Engineer: The target is a stress-response A/B barrel domain-containing protein from Eurotiales: MAITHVVIFSFKPDISDTDREHALNSLREIKDKALHPTTGKPLAKSLTGGKNNSPKNFNQKGYQYAFTWEFDSAEDCDYYTFKDPYHSLITPVVLNAVKNVIVVDYTPGEW

The starting nanobody, numbered sequentially along its chain, is: QLQLQESGPGLVKPSETLSLTCTVSGGPLSSKGVYLGWIRQPPGKGLEWIGHISDSGKTLYEPSLENRVTISVDTSKNQFSLKLSSVTAADTAVYYCARWSAELGTFHRGQGTLVTVSS

Backbone model:
Amino acid sequence: MAITHVVIFSFKPDISDTDREHALNSLREIKDKALHPTTGKPLAKSLTGGKNNSPKNFNQKGYQYAFTWEFDSAEDCDYYTFKDPYHSLITPVVLNAVKNVIVVDYTPGEW
Amino acid sequence: QLQLQESGPGLVKPSETLSLTCTVSGGPLSSKGVYLGWIRQPPGKGLEWIGHISDSGKTLYEPSLENRVTISVDTSKNQFSLKLSSVTAADTAVYYCARWSAELGTFHRGQGTLVTVSS
């Protein structure tokens, strides 16, 4: 079953522009660097992300960025989350820069 | 409130082993989904992951360091450790221990300790 993996976060208010860009670049590279251990192909079939551009009067809770990964299976999503070396490499570096984060997984079409 | 503190020598000779210990206080060393690990910041560079050990005891190391690094846990002392063998000047950095969960979005880090590799 396909899995959609959603991460929404905000940076610490005193984070440098350099560290913010490093974290964002690390996240954008996941598709190319988080590879399936057997096939060598990307674990995520797609990855999109961007800066929150909702109107300021919406209840945004201060969140600044969202990223969405699509996986073919829960097994691939679990490998990415718990086993993948690139994900493991960047997670503490990214979390060091982040103030708040929300992570949600769902199967498209399951309510 | 959970806190992490690094300890160990600040000066290590080339070819010797860098050895650091992280003491966790104010909470459990590990729980389900938690990683314990080491990151470092070489002078003028960004943070680099060295490796970690999972709540099940499985280790994963940065591939370029894999042959030189060992991370271990001492639950009786609420501590975990780093050993990095055969150090060179390139291993000079501020070393941080860290405890995190990607699932929960939690991250705790020590204040860091400078380790200089020099004769």

Analyst: All structures and binding effects here are computed predictions and should not be taken as experimental findings.

Engineer: Do A102N, E103W and F107R together improve or worsen binding to the target?

Analyst: They are predicted to worsen it. The changes put an amide, a bulky ring and a positive charge into CDR3. Neither this variant nor the starting design can be placed reliably on the target, so contacts cannot explain the difference. The starting design remains the reference.

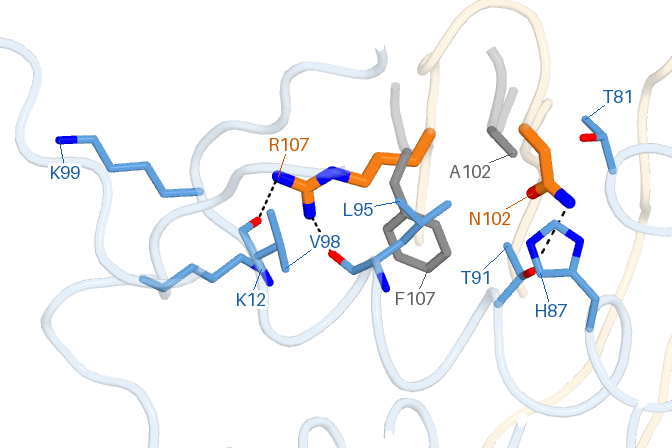
F107R and A102N near target residues including His87, Thr91 and Leu95, with old side chains gray, new ones orange and target residues blue. The close-ups each come from a single predicted structure, whose polar contacts are dashed; a bond that most other predictions lack is treated as absent in the text.

Engineer: For binding to the target, is the G105L variant an upgrade or a downgrade?

Analyst: A predicted upgrade. The binder now takes a defined position, with Leu105 in CDR3 resting against the target's strand residues Val101 and Val103. Glycine has no side chain to offer them, so leucine plausibly gives the loop a hydrophobic foothold. This variant becomes the reference.

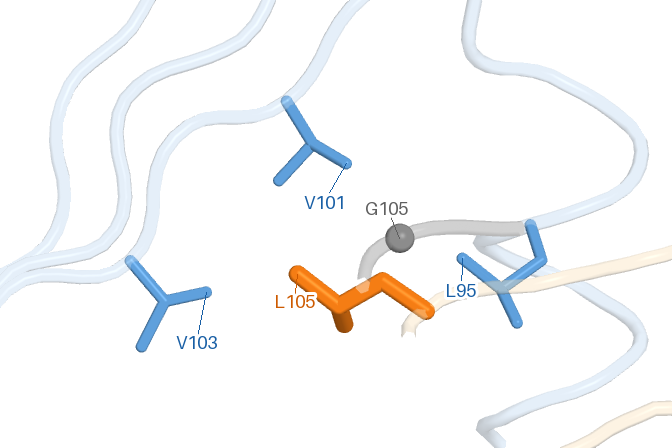
G105L with target residues Leu95, Val101 and Val103.

Engineer: Suppose E103V and F107W are introduced. What happens to binding?

Analyst: It probably weakens. In the reference's CDR3, Glu103 lies against the target's Phe82, and Phe107 covers the target's Pro92, Leu95 and Asn96. With both changed, the binder's placement becomes uncertain. Tryptophan may be too large for that helical patch, though this pair cannot separate the two effects. The reference stays.

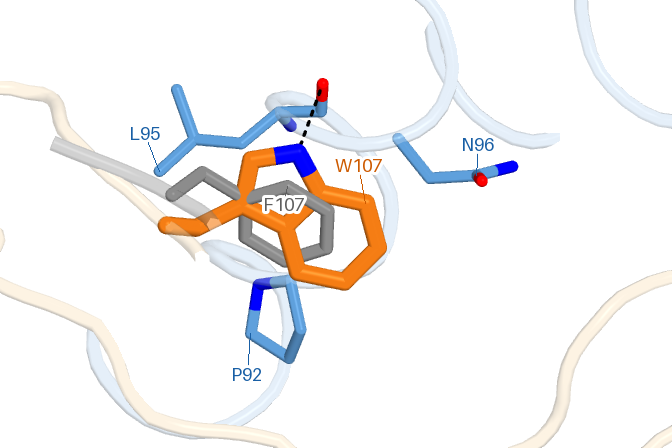
F107W with target residues Pro92, Leu95 and Asn96.

Engineer: Is the combination of H52Q, D55H and E103V deleterious to binding?

Analyst: No, it is predicted to be advantageous, and all three changes enter the reference. In CDR2, His52 sits against the target's Ser88, which Gln52 only grazes, while position 55 makes no lasting contact before or after.

The binder's Val103 keeps the contact with target Phe82, and a nonpolar side chain may suit that ring better than a charged one, although no change is isolated here. Since valine is acceptable in this variant, F107W looks the likelier problem in the previous one.

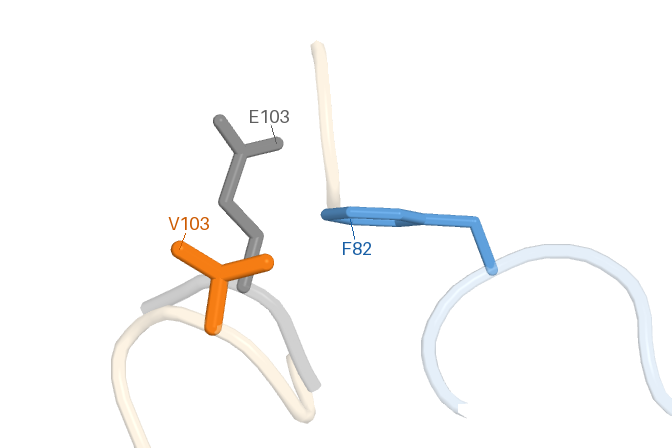
E103V with target residue Phe82.

Engineer: Were the binder to carry G33Y and W100Y, how would it fare against the target?

Analyst: Likely better than the reference, so both are carried forward. In CDR1, Gly33 has no steady partner, whereas Tyr33 reaches the target's Phe82, pairing two aromatic side chains. In CDR3, Trp100 contacts the target's Pro92 and Leu95, and the smaller Tyr100 meets Thr91 and Pro92 instead. The gain could come from either ring or both.

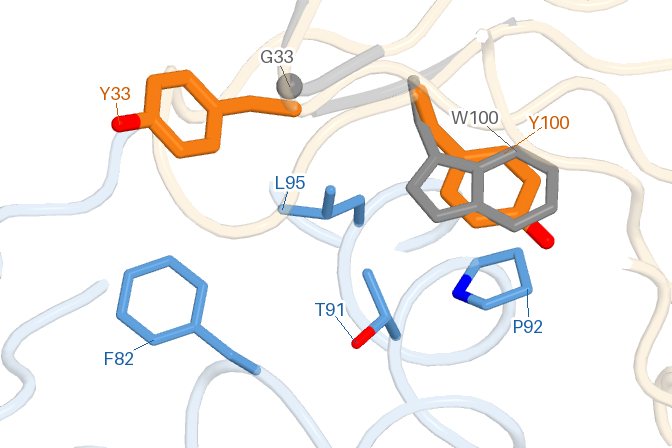
W100Y and G33Y with target residues Phe82, Thr91, Pro92 and Leu95.

Engineer: Can you tell me whether A102G with F107L improves or worsens binding?

Analyst: The pair improves predicted binding and joins the reference. In CDR3, Leu107 holds the same target residues as phenylalanine: Pro92, Leu95 and Asn96. Ala102 presses on the target's Thr91, while Gly102 only brushes it and His87.

Elsewhere, binder Tyr35 gains target Ser88, and binder Val103 gains target Thr81. Binder Trp49 leaves target Pro92, and binder Leu105 loosens from the two strand valines. Smaller side chains may let the loop settle differently against the helical surface, but neither change can take sole credit.

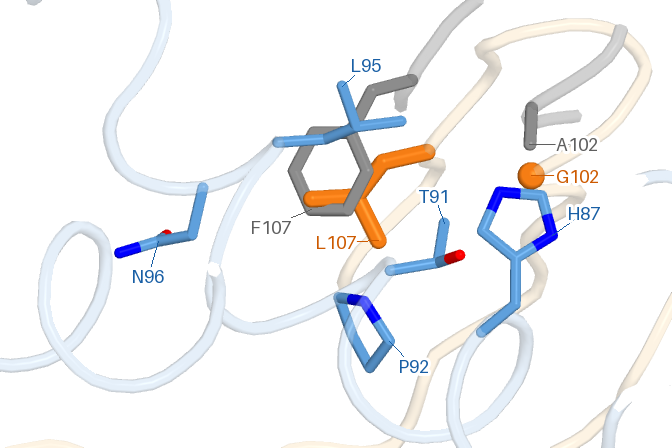
F107L and A102G with target residues His87, Thr91, Pro92, Leu95 and Asn96.

Engineer: Is the variant with L60S and Y100V an upgrade or a downgrade?

Analyst: A large predicted downgrade. In the reference, Leu60 in CDR2 leans on the target's Pro85, and Tyr100 on its Thr91 and Pro92. The variant has no dependable binding arrangement. Both replacements are smaller, so they probably cover those prolines poorly. Neither is kept.

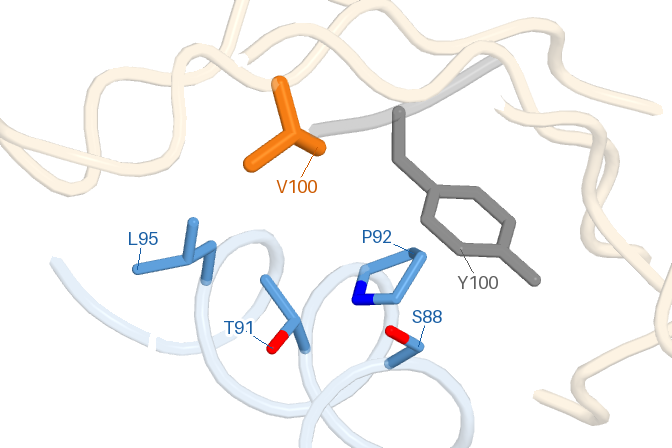
Y100V with target residues Ser88, Thr91, Pro92 and Leu95.

Engineer: Suppose the binder takes L60P, Y100D and L107G. What happens then?

Analyst: Binding is expected to weaken sharply, and the reference stands. The original side chains span the target's Pro85, Thr91, Pro92, Leu95 and Asn96, and without them no clear complex emerges. Proline may distort CDR2, aspartate brings charge to a largely nonpolar patch, and glycine removes a side chain altogether. Any of these could contribute.

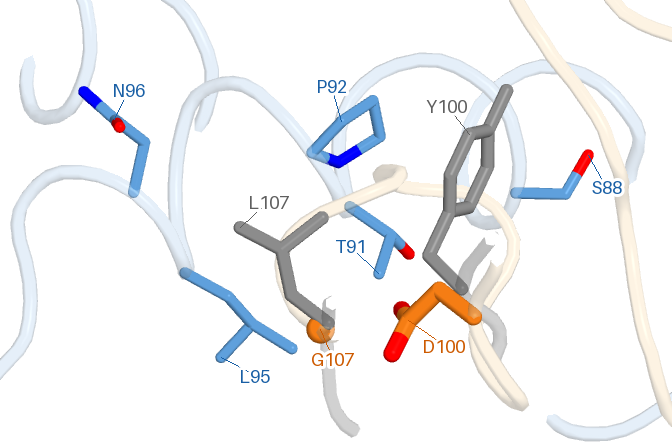
L107G and Y100D, overlaid on the reference pose, with target residues Ser88, Thr91, Pro92, Leu95 and Asn96.

Engineer: Are Q52F, G102L and T106I together deleterious to binding?

Analyst: Yes, severely so in the prediction, and they are dropped. In the current reference, Gln52 hydrogen-bonds to the target's Ser88, which a phenylalanine side chain cannot do. In CDR3, Gly102 skims target His87 and Thr91, and Thr106 skims target Thr91 and Leu95. The variant cannot be placed reliably, perhaps because it loses that bond while adding bulk close to the helix.

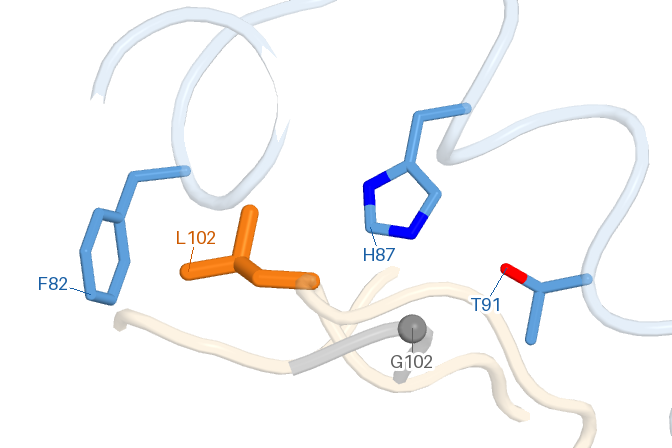
G102L, overlaid on the reference pose, with target residues Phe82, His87 and Thr91.

Engineer: How would a binder carrying Q52H, Y100R and G102N fare?

Analyst: Likely far worse than the reference, which is retained. The original residues meet the target from His87 to Pro92, but the variant finds no settled position. Earlier references accommodate His52, so suspicion falls more on the charged Arg100 or the larger Asn102 in the binder's CDR3.

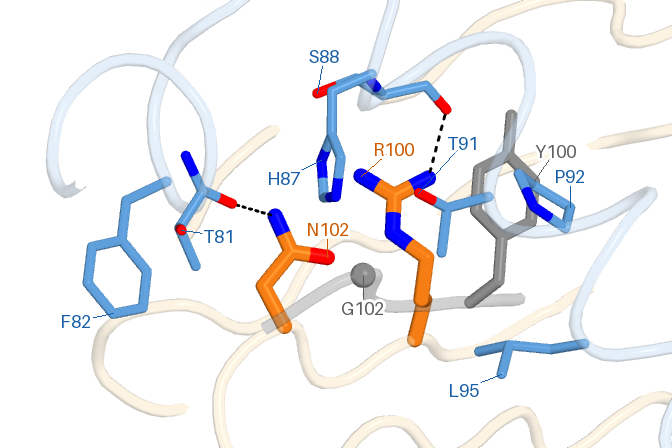
Y100R and G102N with target residues including His87, Ser88, Thr91 and Pro92.

Engineer: Does G102Y alone improve or worsen binding?

Analyst: It greatly worsens predicted binding and is not kept. Where glycine hardly reaches the target, tyrosine lies against its His87, Ser88 and Thr91 and hydrogen-bonds to Ser88. However, the binder shifts. Its Trp49 gains target Ser88 and its Leu105 gains target Val101, but its Tyr35 loses Ser88, its Tyr100 loses Thr91, and its Leu47 loses a backbone hydrogen bond to target His22. The new ring seems to win local contacts at the expense of the wider fit.

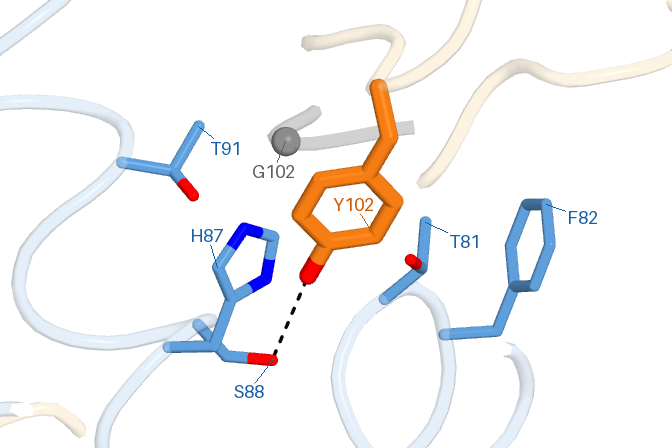
G102Y with target residues Thr81, Phe82, His87, Ser88 and Thr91.

Engineer: Is S101L an upgrade or a downgrade for binding?

Analyst: A steep downgrade, as modelled, so serine stays. Ser101 in CDR3 only lightly touches the target's Thr91 and Leu95, yet leucine there leaves the complex poorly defined. The larger side chain may crowd the helix or reshape the loop. A light contact does not necessarily mean there is room to fill.

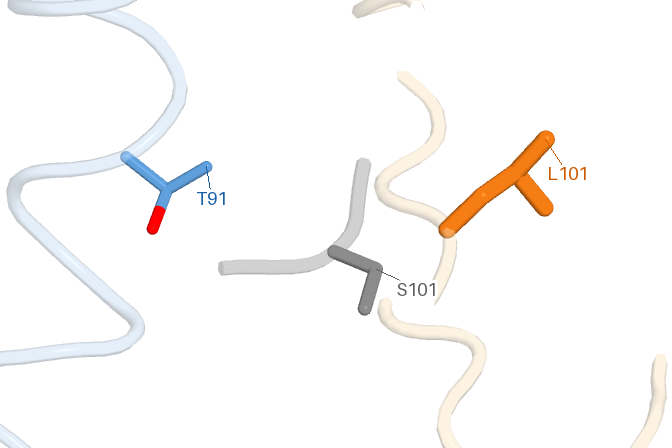
S101L, overlaid on the reference pose, with target residue Thr91.

Engineer: Suppose Y100R and L107F go in together. What happens to binding?

Analyst: It probably weakens a great deal, leaving the reference unchanged. The binder's Tyr100 and Leu107 share the target's Pro92 and cover its neighbours, while the variant has no trustworthy placement. Phe107 fits that patch in earlier references, so the flexible, charged Arg100 is the likelier cause.

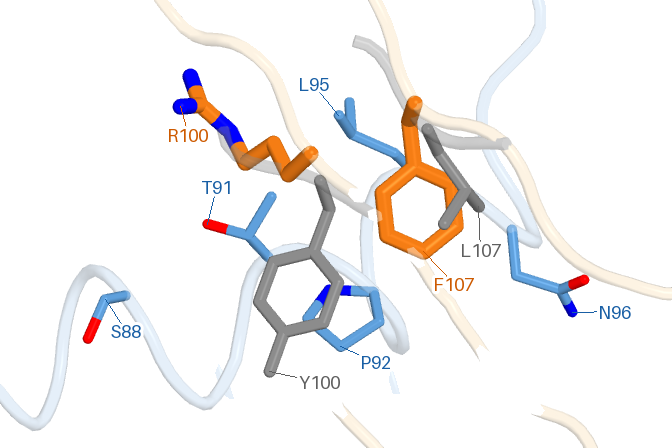
Y100R and L107F, overlaid on the reference pose, with target residues Ser88, Thr91, Pro92, Leu95 and Asn96.

Engineer: Is Y33R with V103D deleterious to binding?

Analyst: Yes, it is predicted to be strongly deleterious, and neither change is adopted. The binder's Tyr33 and Val103 both contact the target's Phe82, with the valine also reaching Thr81. Once both are charged, the binder has no convincing position. That suggests Phe82 prefers aromatic or nonpolar neighbours, though each change's share is unknown.

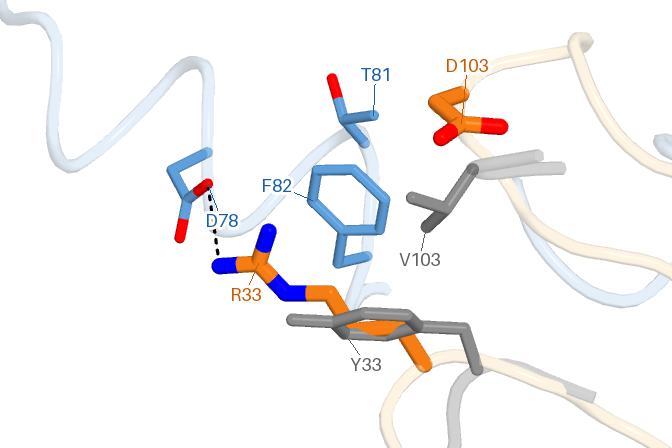
V103D and Y33R with target residues Asp78, Thr81 and Phe82.

Engineer: Were the binder to carry Y35Q and L105M, how would it compare?

Analyst: Likely much worse than the reference, which stays. Tyr35 in CDR1 rests on the target's Ser88, whereas Gln35 has no stable partner. Met105 in CDR3 settles against target Val101, which Leu105 now only grazes. Binder Trp49 also regains target Pro92, while binder Val103 loses target Thr81. The losses may outweigh the gains, but the two changes cannot be separated.

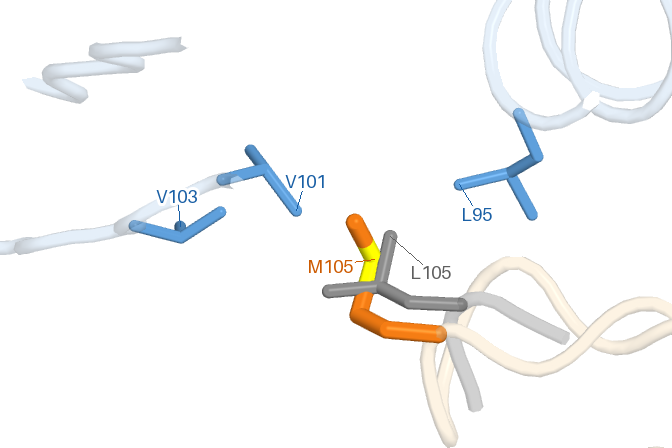
L105M with target residues Leu95, Val101 and Val103.

Engineer: Do Q52D, Y100H and S101N improve or worsen binding?

Analyst: They worsen it substantially in the prediction and are set aside. The original residues face the target's Ser88, Thr91, Pro92 and Leu95, and the variant yields no reliable contacts to compare. Aspartate may be too short for glutamine's hydrogen bond, histidine offers a smaller, more polar ring, and asparagine may crowd the loop.

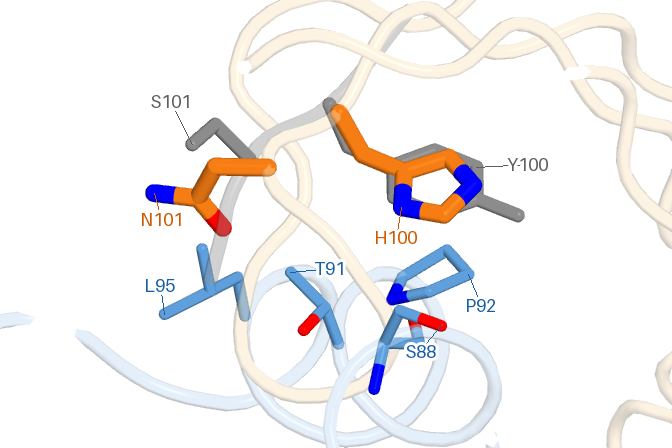
Y100H and S101N, overlaid on the reference pose, with target residues Ser88, Thr91, Pro92 and Leu95.

Engineer: Is Y100G by itself an upgrade or a downgrade?

Analyst: A major predicted downgrade, so tyrosine remains. Glycine removes the ring that covers the target's Thr91 and Pro92, may make CDR3 floppier, and leaves the binder without a defined position. This single change supports the inference that losing Tyr100 also hurts the combined variants that replace it.

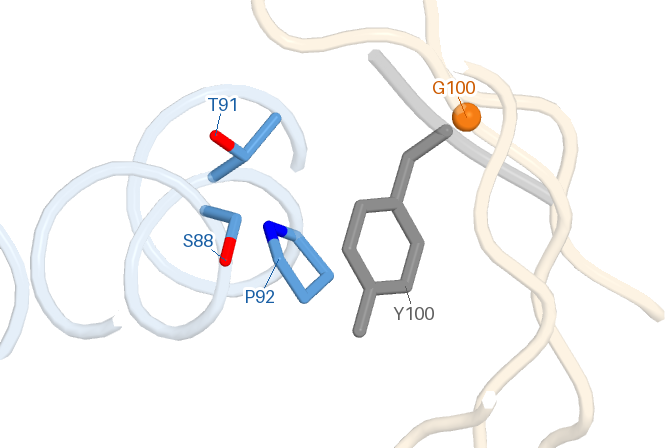
Y100G, overlaid on the reference pose, with target residues Ser88, Thr91 and Pro92.

Engineer: Which design comes out best overall?

Analyst: The one carrying G33Y, H52Q, D55H, W100Y, A102G, E103V, G105L and F107L. It is predicted to bind far better than the starting design, with a confidently modelled interface: QLQLQESGPGLVKPSETLSLTCTVSGGPLSSKYVYLGWIRQPPGKGLEWIGQISHSGKTLYEPSLENRVTISVDTSKNQFSLKLSSVTAADTAVYYCARYSGVLLTLHRGQGTLVTVSS

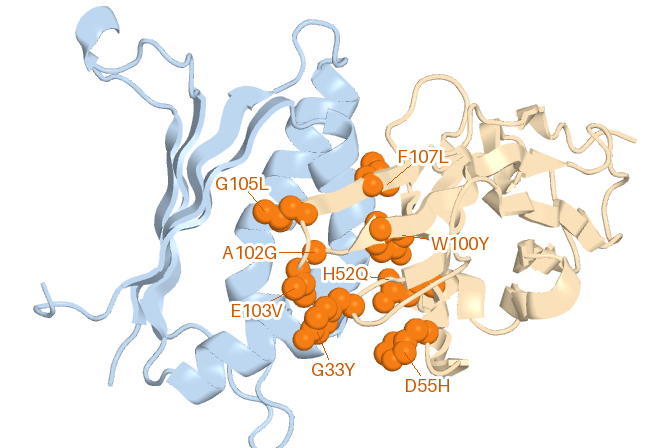
The whole final complex, with the target pale blue, the binder pale orange and side chains that differ from the start as orange spheres.

Engineer: What does this target want from a binder?

Analyst: The predictions favor aromatic and nonpolar side chains along its helical surface. On the binder, that means Tyr100 and a moderately sized Leu107 around target Pro92, Tyr33 and Val103 at target Phe82, and Leu60 on target Pro85. Target Ser88 is met by the binder's Tyr35 ring and hydrogen-bonding Gln52. Leucine is favored over glycine at binder position 105, although its contacts end up light.

The framework contributes too. Its Ile39 and Trp49 cover target Pro92 and Leu89, while its Gln41, Leu47 backbone and Arg109 hydrogen-bond to target Asp19, His22 and Asn96, respectively.

The predictions also favor keeping binder positions 101 and 102 small. They argue against small or charged residues at 100, against charging both 33 and 103, and against added bulk that gains a local contact while displacing the rest of the interface.